Side chains at the interface of a minibinder and an HPt domain

The target was an HPt domain-containing protein: MSISGSSAGDGSANGVCLPASGDPEDEQQDDSRETVLDLSVLRELEEELGGSGVAHNFARDYISIWEKRFRYLERSVEDNDPDAAMDAALSLKNSALMVGATRLAKLAIEVQRLVKCGDLAGVQQLLPAVARAGALTVRELKLGYLPPDS

The starting design was a 70-residue minibinder: QSIKDAKLKNIKEAKKFMKKYFKENGISESIQRDFFELFGDDFMEAVSKDPSLFEKIAKVVKRRLKYLEQ

Structure prediction before any mutation:
Amino acid sequence: MSISGSSAGDGSANGVCLPASGDPEDEQQDDSRETVLDLSVLRELEEELGGSGVAHNFARDYISIWEKRFRYLERSVEDNDPDAAMDAALSLKNSALMVGATRLAKLAIEVQRLVKCGDLAGVQQLLPAVARAGALTVRELKLGYLPPDS
Amino acid sequence: QSIKDAKLKNIKEAKKFMKKYFKENGISESIQRDFFELFGDDFMEAVSKDPSLFEKIAKVVKRRLKYLEQ
Repeated sequence: MSISGSSAGDGSANGVCLPASGDPEDEQQDDSRETVLDLSVLRELEEELGGSGVAHNFARDYISIWEKRFRYLERSVEDNDPDAAMDAALSLKNSALMVGATRLAKLAIEVQRLVKCGDLAGVQQLLPAVARAGALTVRELKLGYLPPDS
Repeated sequence: QSIKDAKLKNIKEAKKFMKKYFKENGISESIQRDFFELFGDDFMEAVSKDPSLFEKIAKVVKRRLKYLEQ
């Protein structure tokens, strides 16, 4: 009740991870301006591998497992299982960084932070943005990196 | 003697080598699982023919994982 401390709560103690929903300013957490796919990551992989064939197959493999990885996260949140959600978030983050999906990686890092805070409701609110970033990553791999039908 | 047998041996040997490397570097089994799903049989075959490819890719993976841990 009687508080005479000089600190006014400027110390970042912890607290709410998310602002109120529905506000345009608050809705920019997913940072849709972040680059979707950084192709230099795949080009570096091609240089290390001495060709493009294996790197193309790596990109195709990413495309084929993307939905499974997203559904794993989605299910872990639906099941209210923070251990599974952390594992799913790490899986999304690691694979996004390996393929150069920078926007998705940033979102996966935010998901990981929310899970550590115990805020699975916040993770659920991010799922549409995660899904959109992953779909855009897949589209850019198909249209901007891989040949049209090979 | 068959090309198919060589490919199978190469893939198995590459996976064992890479799992050992990841284990020595403290990389969790879940991350290893994600890596092997992303790098399919074509990559494993390439690594078995040229193990220096794995060392180069492993450096990239380790650097990215270290960055994420920060």

The site lay on the target's helices, where the hydrophobic Leu45, Leu49, Val54, Phe58, Tyr62, Leu97 and Met98 were accompanied by the charged Glu44, Glu48 and Arg69. The binder met it with its second, third and fourth helices and the loop residue Phe39. Nothing was measured in a laboratory: structures and outcomes alike were computed. Each step made substitutions in the working design, the best so far, and was compared with it.

Step 1 assessed Leu38Ile, Ala46Thr and Leu53Tyr, and the binder was predicted to underperform the starting design. Its Leu38 had packed against the target's Phe58, Tyr62, Ile65 and Ser95, while Ala46 grazed target Val54 and Leu53 rested on target Leu49. The variant could not be placed reliably. Isoleucine branches closer to the backbone than leucine and may have fitted poorly, but any of the substitutions could have been responsible.

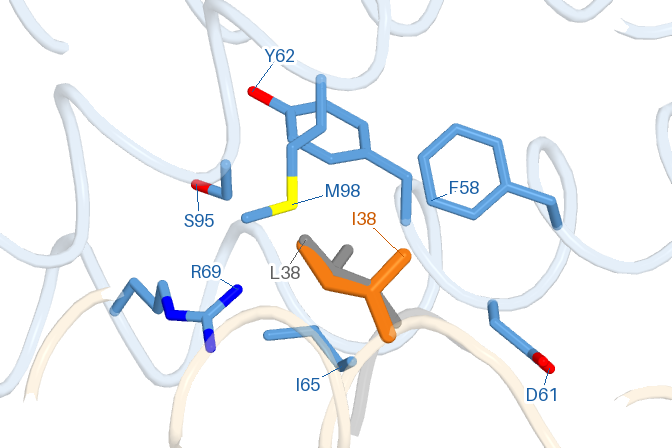
Leu38Ile near target Phe58, Tyr62, Ile65 and Ser95, with the old side chain gray, the new one orange and target residues blue. Only one of the repeated predictions is pictured each time, with dashes for its possible hydrogen bonds; the text follows the consensus of the predictions, so the two can differ.

In step 2, the Val60Gln variant's predicted affinity rose far above that of the starting design. Valine had only brushed the target's Glu44, and glutamine brushed both Glu44 and Glu48. A polar amide plausibly suited these acidic neighbors better, though such light contact hardly explained so large a gain. Elsewhere, binder Ser30 gained a hydrogen bond to target Asn94. This variant became the working design.

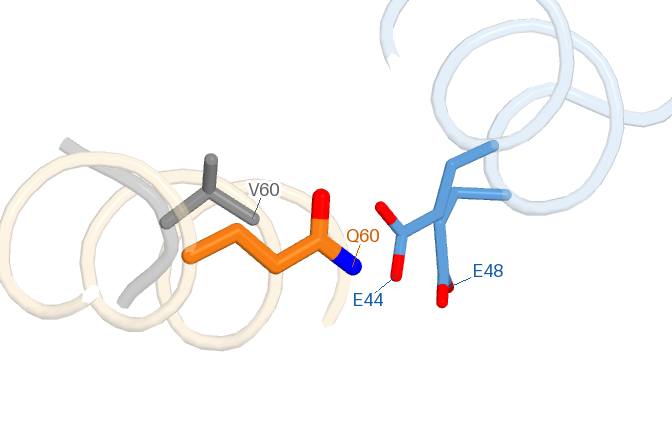
Val60Gln beside target Glu44 and Glu48.

Step 3, Lys56Arg with Leu68Tyr, brought no predicted change in binding. Arginine kept the lysine's packing and salt bridge with the target's Glu48. Tyrosine stayed on target Leu97 but exchanged contact with Lys106 for Thr102. Both seemed to do much the same job as their predecessors, and the working design stood.

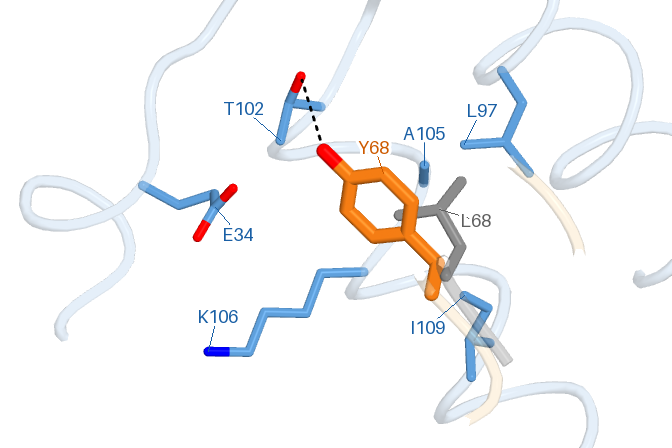
Leu68Tyr near target Leu97, Thr102 and Lys106.

Upon Ile31Val in step 4, the complex was expected to form about as readily as before. Isoleucine had skimmed the target's Asn94 and Met98, whereas valine, one carbon smaller, packed on Asn94. The extra carbon apparently contributed little, and the substitution was not adopted.

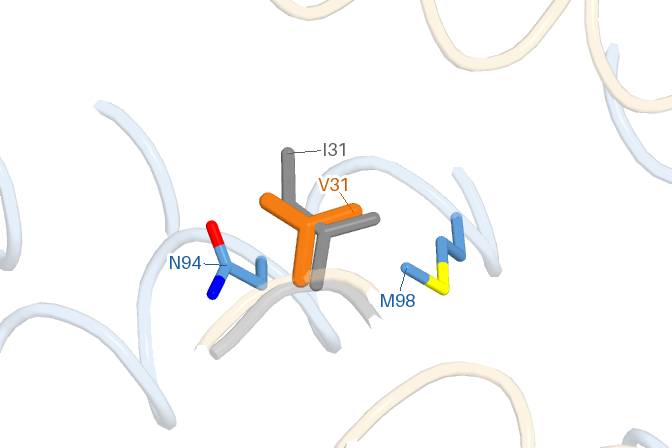
Ile31Val beside target Asn94 and Met98.

The Phe39Arg variant of step 5 was predicted to bind the target far worse. The binder's phenylalanine had lain against target Leu45 and Phe58, and arginine kept only Phe58. The bond from binder Ser30 to target Asn94 also disappeared. Putting a charge on a hydrophobic patch costs it water without offering a partner, which probably accounted for much of the loss.

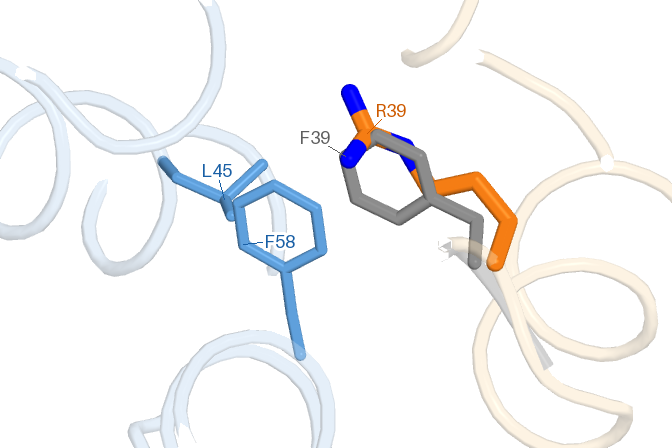
Phe39Arg against target Leu45 and Phe58.

Step 6 assessed Leu68Val, and the binder was predicted to perform like the working design. Leucine had packed on the target's Leu97 and Lys106, and valine packed on Leu97 and Lys93. The binder's Lys56 also lost its salt bridge to target Glu48, with no evident net cost. Position 68 seemed tolerant of size, since leucine, tyrosine and valine all reached target Leu97. Leucine stayed.

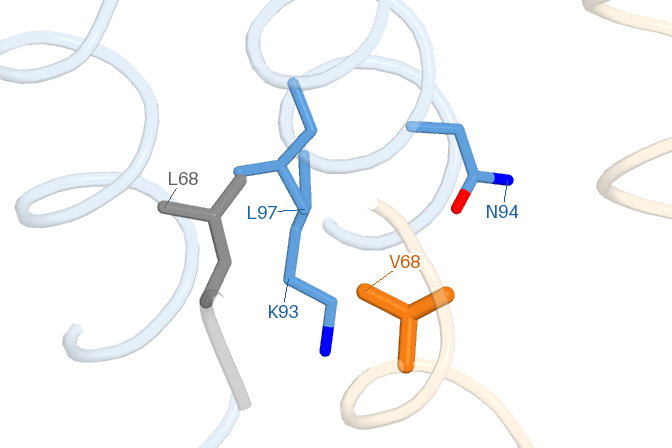
Leu68Val near target Lys93, Asn94 and Leu97, with the old binder laid onto the new pose.

Step 7 combined Ile31Val, Lys56Arg and Leu68Tyr, and the computed affinity rose above that of the working design. Valine, like isoleucine, only skimmed the target's Asn94 and Met98, and arginine preserved the salt bridge to Glu48. Tyrosine added target Ile109 to the leucine's contacts with Leu97 and Lys106, while binder Arg64 traded packing on Leu97 for a hydrogen bond to its backbone. These substitutions had been neutral in steps 3 and 4, so small benefits may have added up. All three were carried forward.

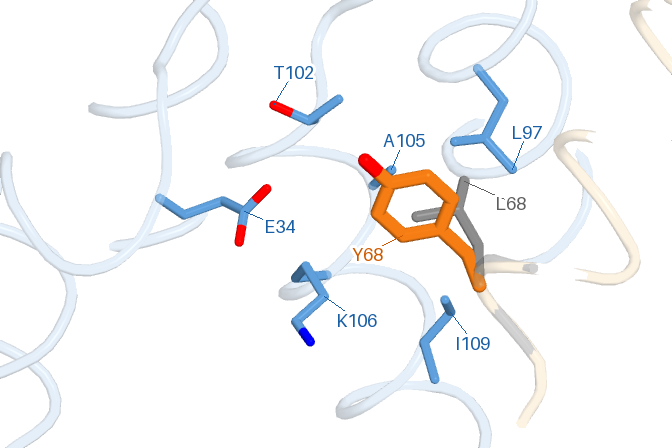
Leu68Tyr near target Leu97, Lys106 and Ile109.

Step 8, Phe39Tyr with Asp42Phe, gave a much worse binder in the prediction. Tyrosine retained the contacts with target Leu45 and Phe58, although it brought a hydroxyl to that greasy surface. Aspartate had packed on target Val54 and hydrogen-bonded to Asn57, and phenylalanine touched both but could not make the bond. Either the added hydroxyl or the missing polar partner could have been costly.

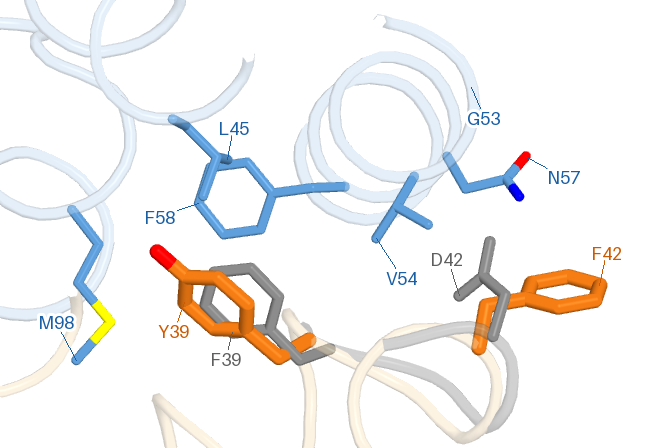
Phe39Tyr and Asp42Phe near target Leu45, Val54, Asn57 and Phe58.

Upon Glu37Pro and Ala46Lys in step 9, the modelled complex formed less readily. The binder's glutamate had made salt bridges to target Lys68 and Arg69, whereas proline only grazed that region. Lysine packed on target Val54, where alanine had merely brushed Leu49. Proline removed a complementary charge and tends to disrupt helices, making it the likelier culprit, though it was not tested alone.

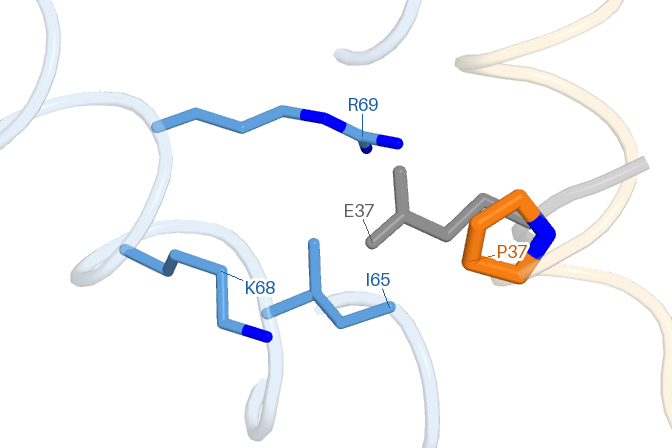
Glu37Pro near target Ile65, Lys68 and Arg69.

The variant of step 10, carrying Phe35Trp and Leu53Ala, was predicted to bind the target better. Tryptophan packed on target Met98 as phenylalanine had, while alanine gave up the leucine's packing on Glu48 and Leu49. Binder Ser30 moved its hydrogen bond from target Asn94 to Asp87, and binder Leu65 gained contact with target Lys93. The broader ring may have covered the methionine better, or the smaller residue may have let the helices settle. Both substitutions joined the working design.

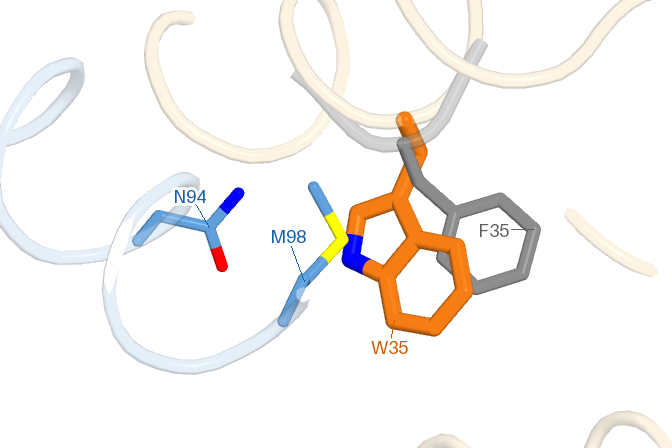
Phe35Trp beside target Asn94 and Met98.

Step 11 assessed Ser30Arg and Leu38Lys, and the binder was predicted to underperform the working design by a wide margin. Serine had bonded to the target's Asp87 and packed on Leu90, and leucine had nestled among target Phe58, Asp61, Tyr62, Ser95 and Met98. No dependable arrangement of the complex emerged. Burying a lysine in that largely uncharged pocket was a plausible cause, although the bulky arginine may have contributed.

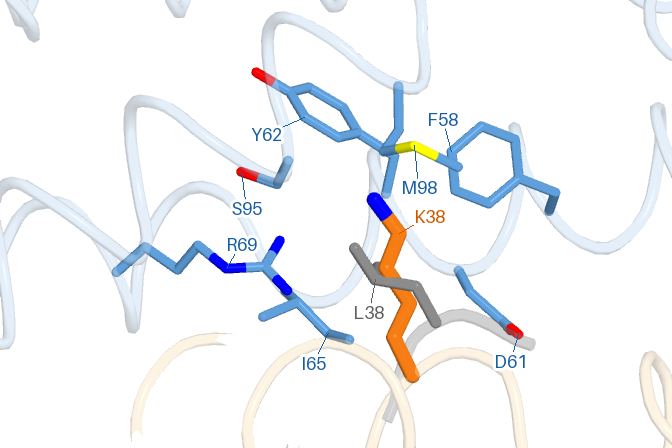
Leu38Lys near target Phe58, Asp61, Tyr62, Ser95 and Met98.

In step 12, the Arg56Phe variant's predicted affinity sank far below that of the working design. Phenylalanine packed on the target's Glu44, Leu45 and Glu48, but could not replace the arginine's salt bridge to Glu48. Binder Phe39 also lost target Leu45. Wider contact at position 56 did not compensate, suggesting that a hydrophobic ring was a poor match for this acidic edge.

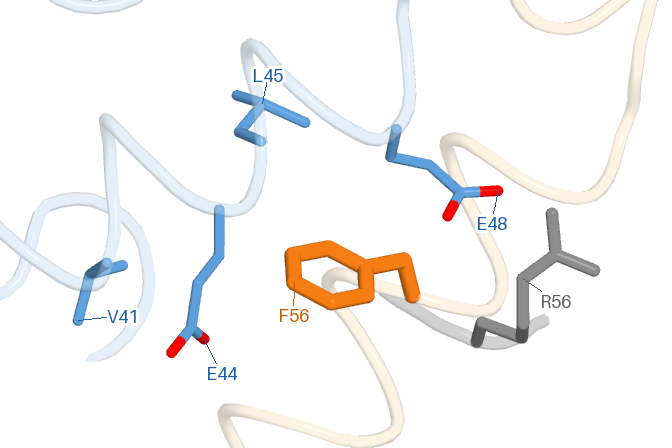
Arg56Phe near target Glu44, Leu45 and Glu48.

Step 13, Phe43Ala with Arg56Lys and Val61Ile, produced a far weaker predicted binder. Phenylalanine had covered the target's Leu49 and Val54, and alanine scarcely reached Val54. Lysine touched target Glu48 without a salt bridge, and isoleucine kept target Met98 but lost Leu97. Binder Gln60 also lost a hydrogen bond it had by then formed with Glu48. Since lysine had served at position 56 earlier, the lost hydrophobic packing was the stronger suspect.

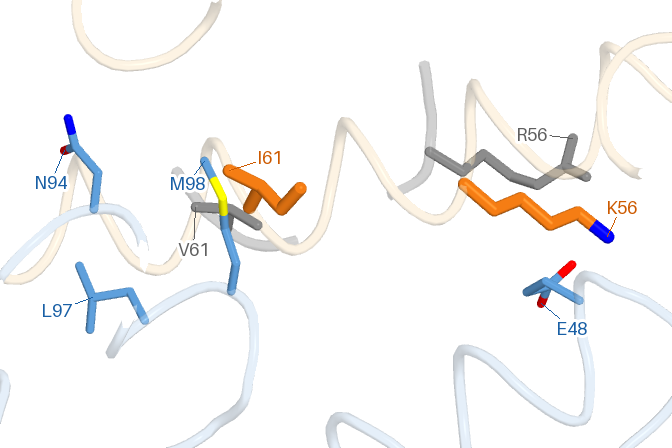
Val61Ile and Arg56Lys near target Glu48, Leu97 and Met98.

Upon Asp42Gly and Leu65Ile in step 14, the complex was predicted to form much less readily. Glycine lost the aspartate's bond to target Asn57 and most of its contact with Val54. The binder's Leu65 had spanned target Lys93, Leu97 and Ile109, but isoleucine reached only Leu97. Both substitutions thinned the interface, and glycine may also have loosened the third helix.

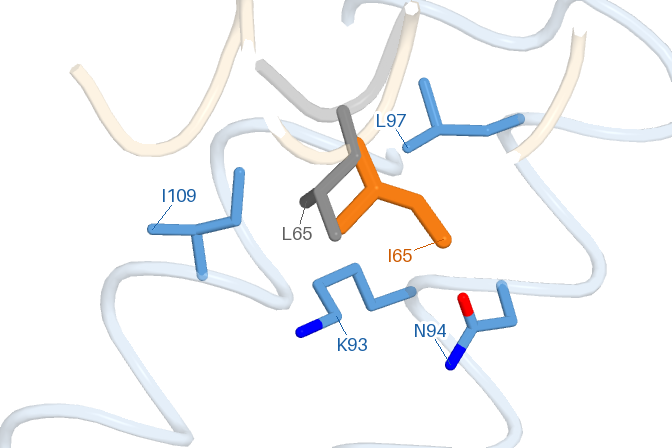
Leu65Ile near target Lys93, Leu97 and Ile109.

The Val31Ile and Arg64Asn variant of step 15 was expected to bind the target worse. Isoleucine packed on target Asn94 just as valine had. Arginine had packed on target Val41, formed a salt bridge with Glu44 and bonded to the backbone of Leu97, whereas the short, neutral asparagine only brushed Val41 and Leu97. Given the neutral exchange at position 31 in step 4, losing the arginine probably mattered more.

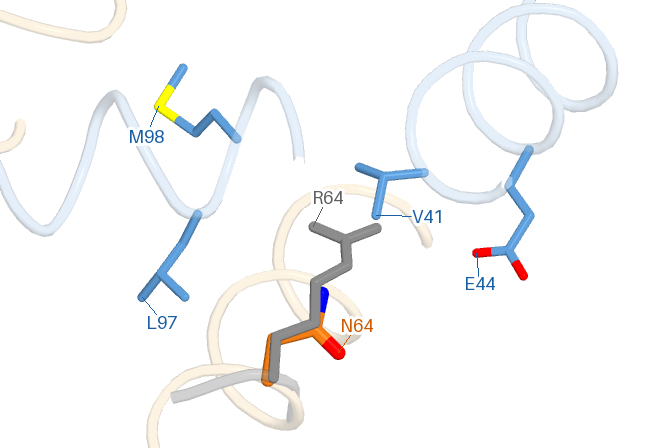
Arg64Asn near target Val41, Glu44 and Leu97.

Step 16 assessed Arg56His, and the binder was predicted to underperform the working design. Histidine still packed on the target's Glu48, but a hydrogen bond replaced the salt bridge, and binder Gln60 lost its own bond to that glutamate. The penalty was smaller than with phenylalanine. This suggested an order of preference at position 56: a long positive side chain, then a polar ring, then a nonpolar one.

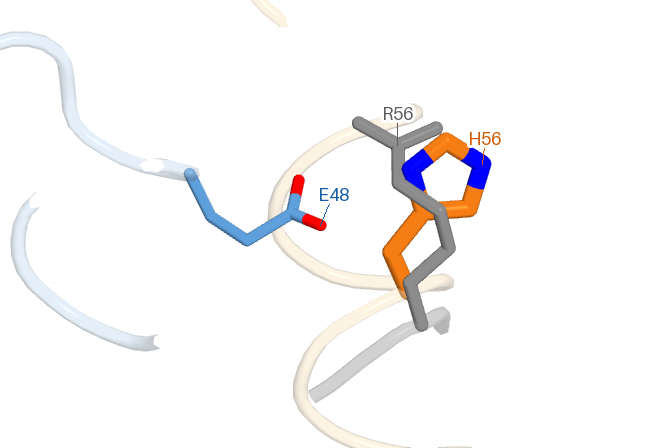
Arg56His beside target Glu48.

Step 17 introduced Leu38Val, Phe43Leu and Ala46Leu, and the computed affinity fell far below that of the working design. Valine touched the target's Ile65 and Ser95, abandoning Phe58, Asp61, Tyr62 and Met98. The new Leu43 left target Leu49 and Val54 for Phe58, while Leu46 packed on Leu49 and Phe58. All the replacements were hydrophobic, so shape and reach seemed to matter as well as greasiness.

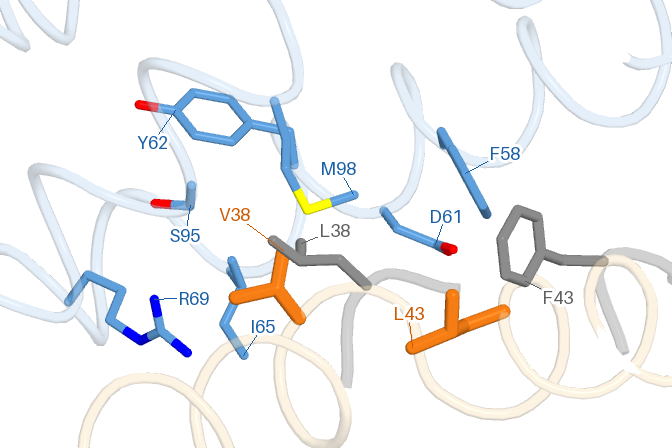
Leu38Val and Phe43Leu, with target residues including Phe58, Tyr62, Ile65 and Ser95.

Step 18, Val31Ile with Ala53Leu and Arg64Asn, yielded a worse predicted binder. Isoleucine stayed on the target's Asn94, and leucine restored packing on Glu48 and Leu49. Asparagine again lost the arginine's links to target Val41, Glu44 and the Leu97 backbone. The result resembled step 15, so extra packing at position 53 did not appear to make up for the missing arginine.

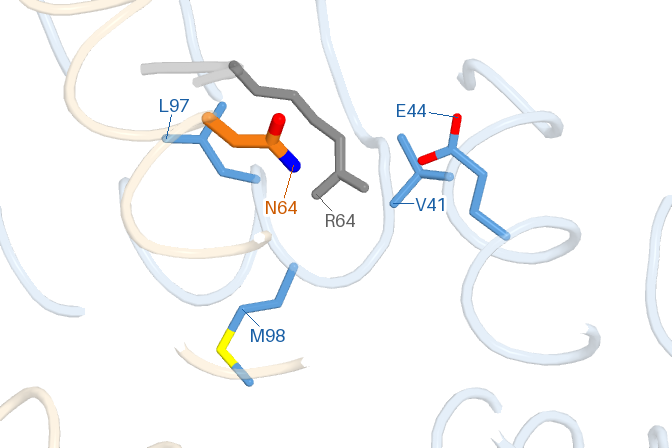
Arg64Asn with target Val41, Glu44, Leu97 and Met98.

Upon Ser30Asn, Leu38Phe and Arg64His in step 19, the modelled complex formed far less readily. Asparagine kept the serine's bond to target Asp87 but lost Leu90. Phenylalanine reached target Ile65 and Arg69 while leaving Met98, and histidine retained only the arginine's packing on target Val41. The ring may have crowded the leucine's pocket, but the lost polar links at position 64 offered another explanation.

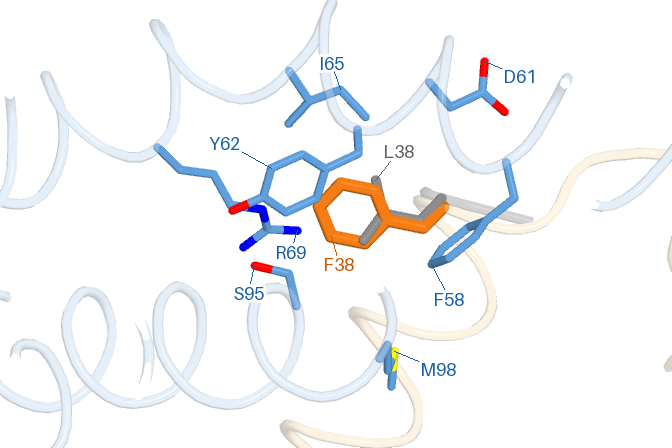
Leu38Phe near target Phe58, Tyr62, Ile65, Arg69 and Met98.

The best design overall was that of step 10, carrying Ile31Val, Phe35Trp, Leu53Ala, Lys56Arg, Val60Gln and Leu68Tyr. It was predicted to bind far better than the starting design, with a confidently modelled interface.

Its sequence was: QSIKDAKLKNIKEAKKFMKKYFKENGISESVQRDWFELFGDDFMEAVSKDPSAFERIAKQVKRRLKYYEQ

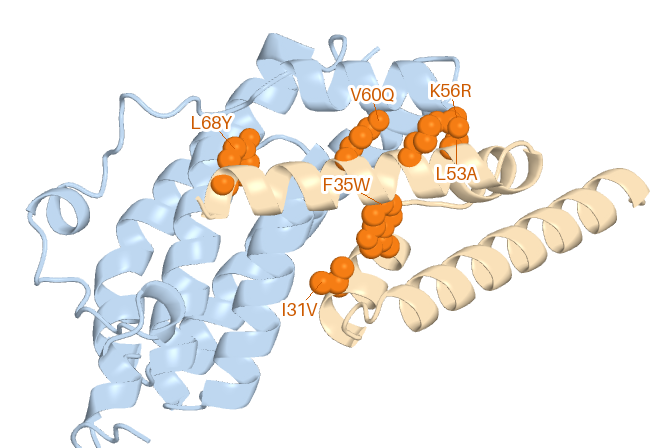
The final complex, with the target pale blue, the binder pale orange and side chains that differ from the start shown as orange spheres.

The predictions favored a well-fitted hydrophobic center. Binder Leu38 filled the pocket by target Phe58 and Tyr62, Phe39 covered target Leu45 and Phe58, and Phe43 covered target Leu49 and Val54. Binder Trp35, Val61, Leu65 and Tyr68 lined the surface around target Leu97 and Met98, with position 68 tolerating several sizes. Every variant that replaced Leu38 or Phe43 fared worse, though always alongside other substitutions.

Around that center, the predictions favored complementary polar groups. The target's Glu44 and Glu48 suited the binder's long, positive Arg56 and Arg64 and its polar Gln60. Binder Asp34 and Glu37 answered target Arg69, and binder Asp42 bonded to target Asn57. The changes to avoid were a charge on the hydrophobic patch, reshaping or shrinking the central side chains, and replacing the salt-bridging residues with rings or short neutral groups, even where a replacement touched more of the target.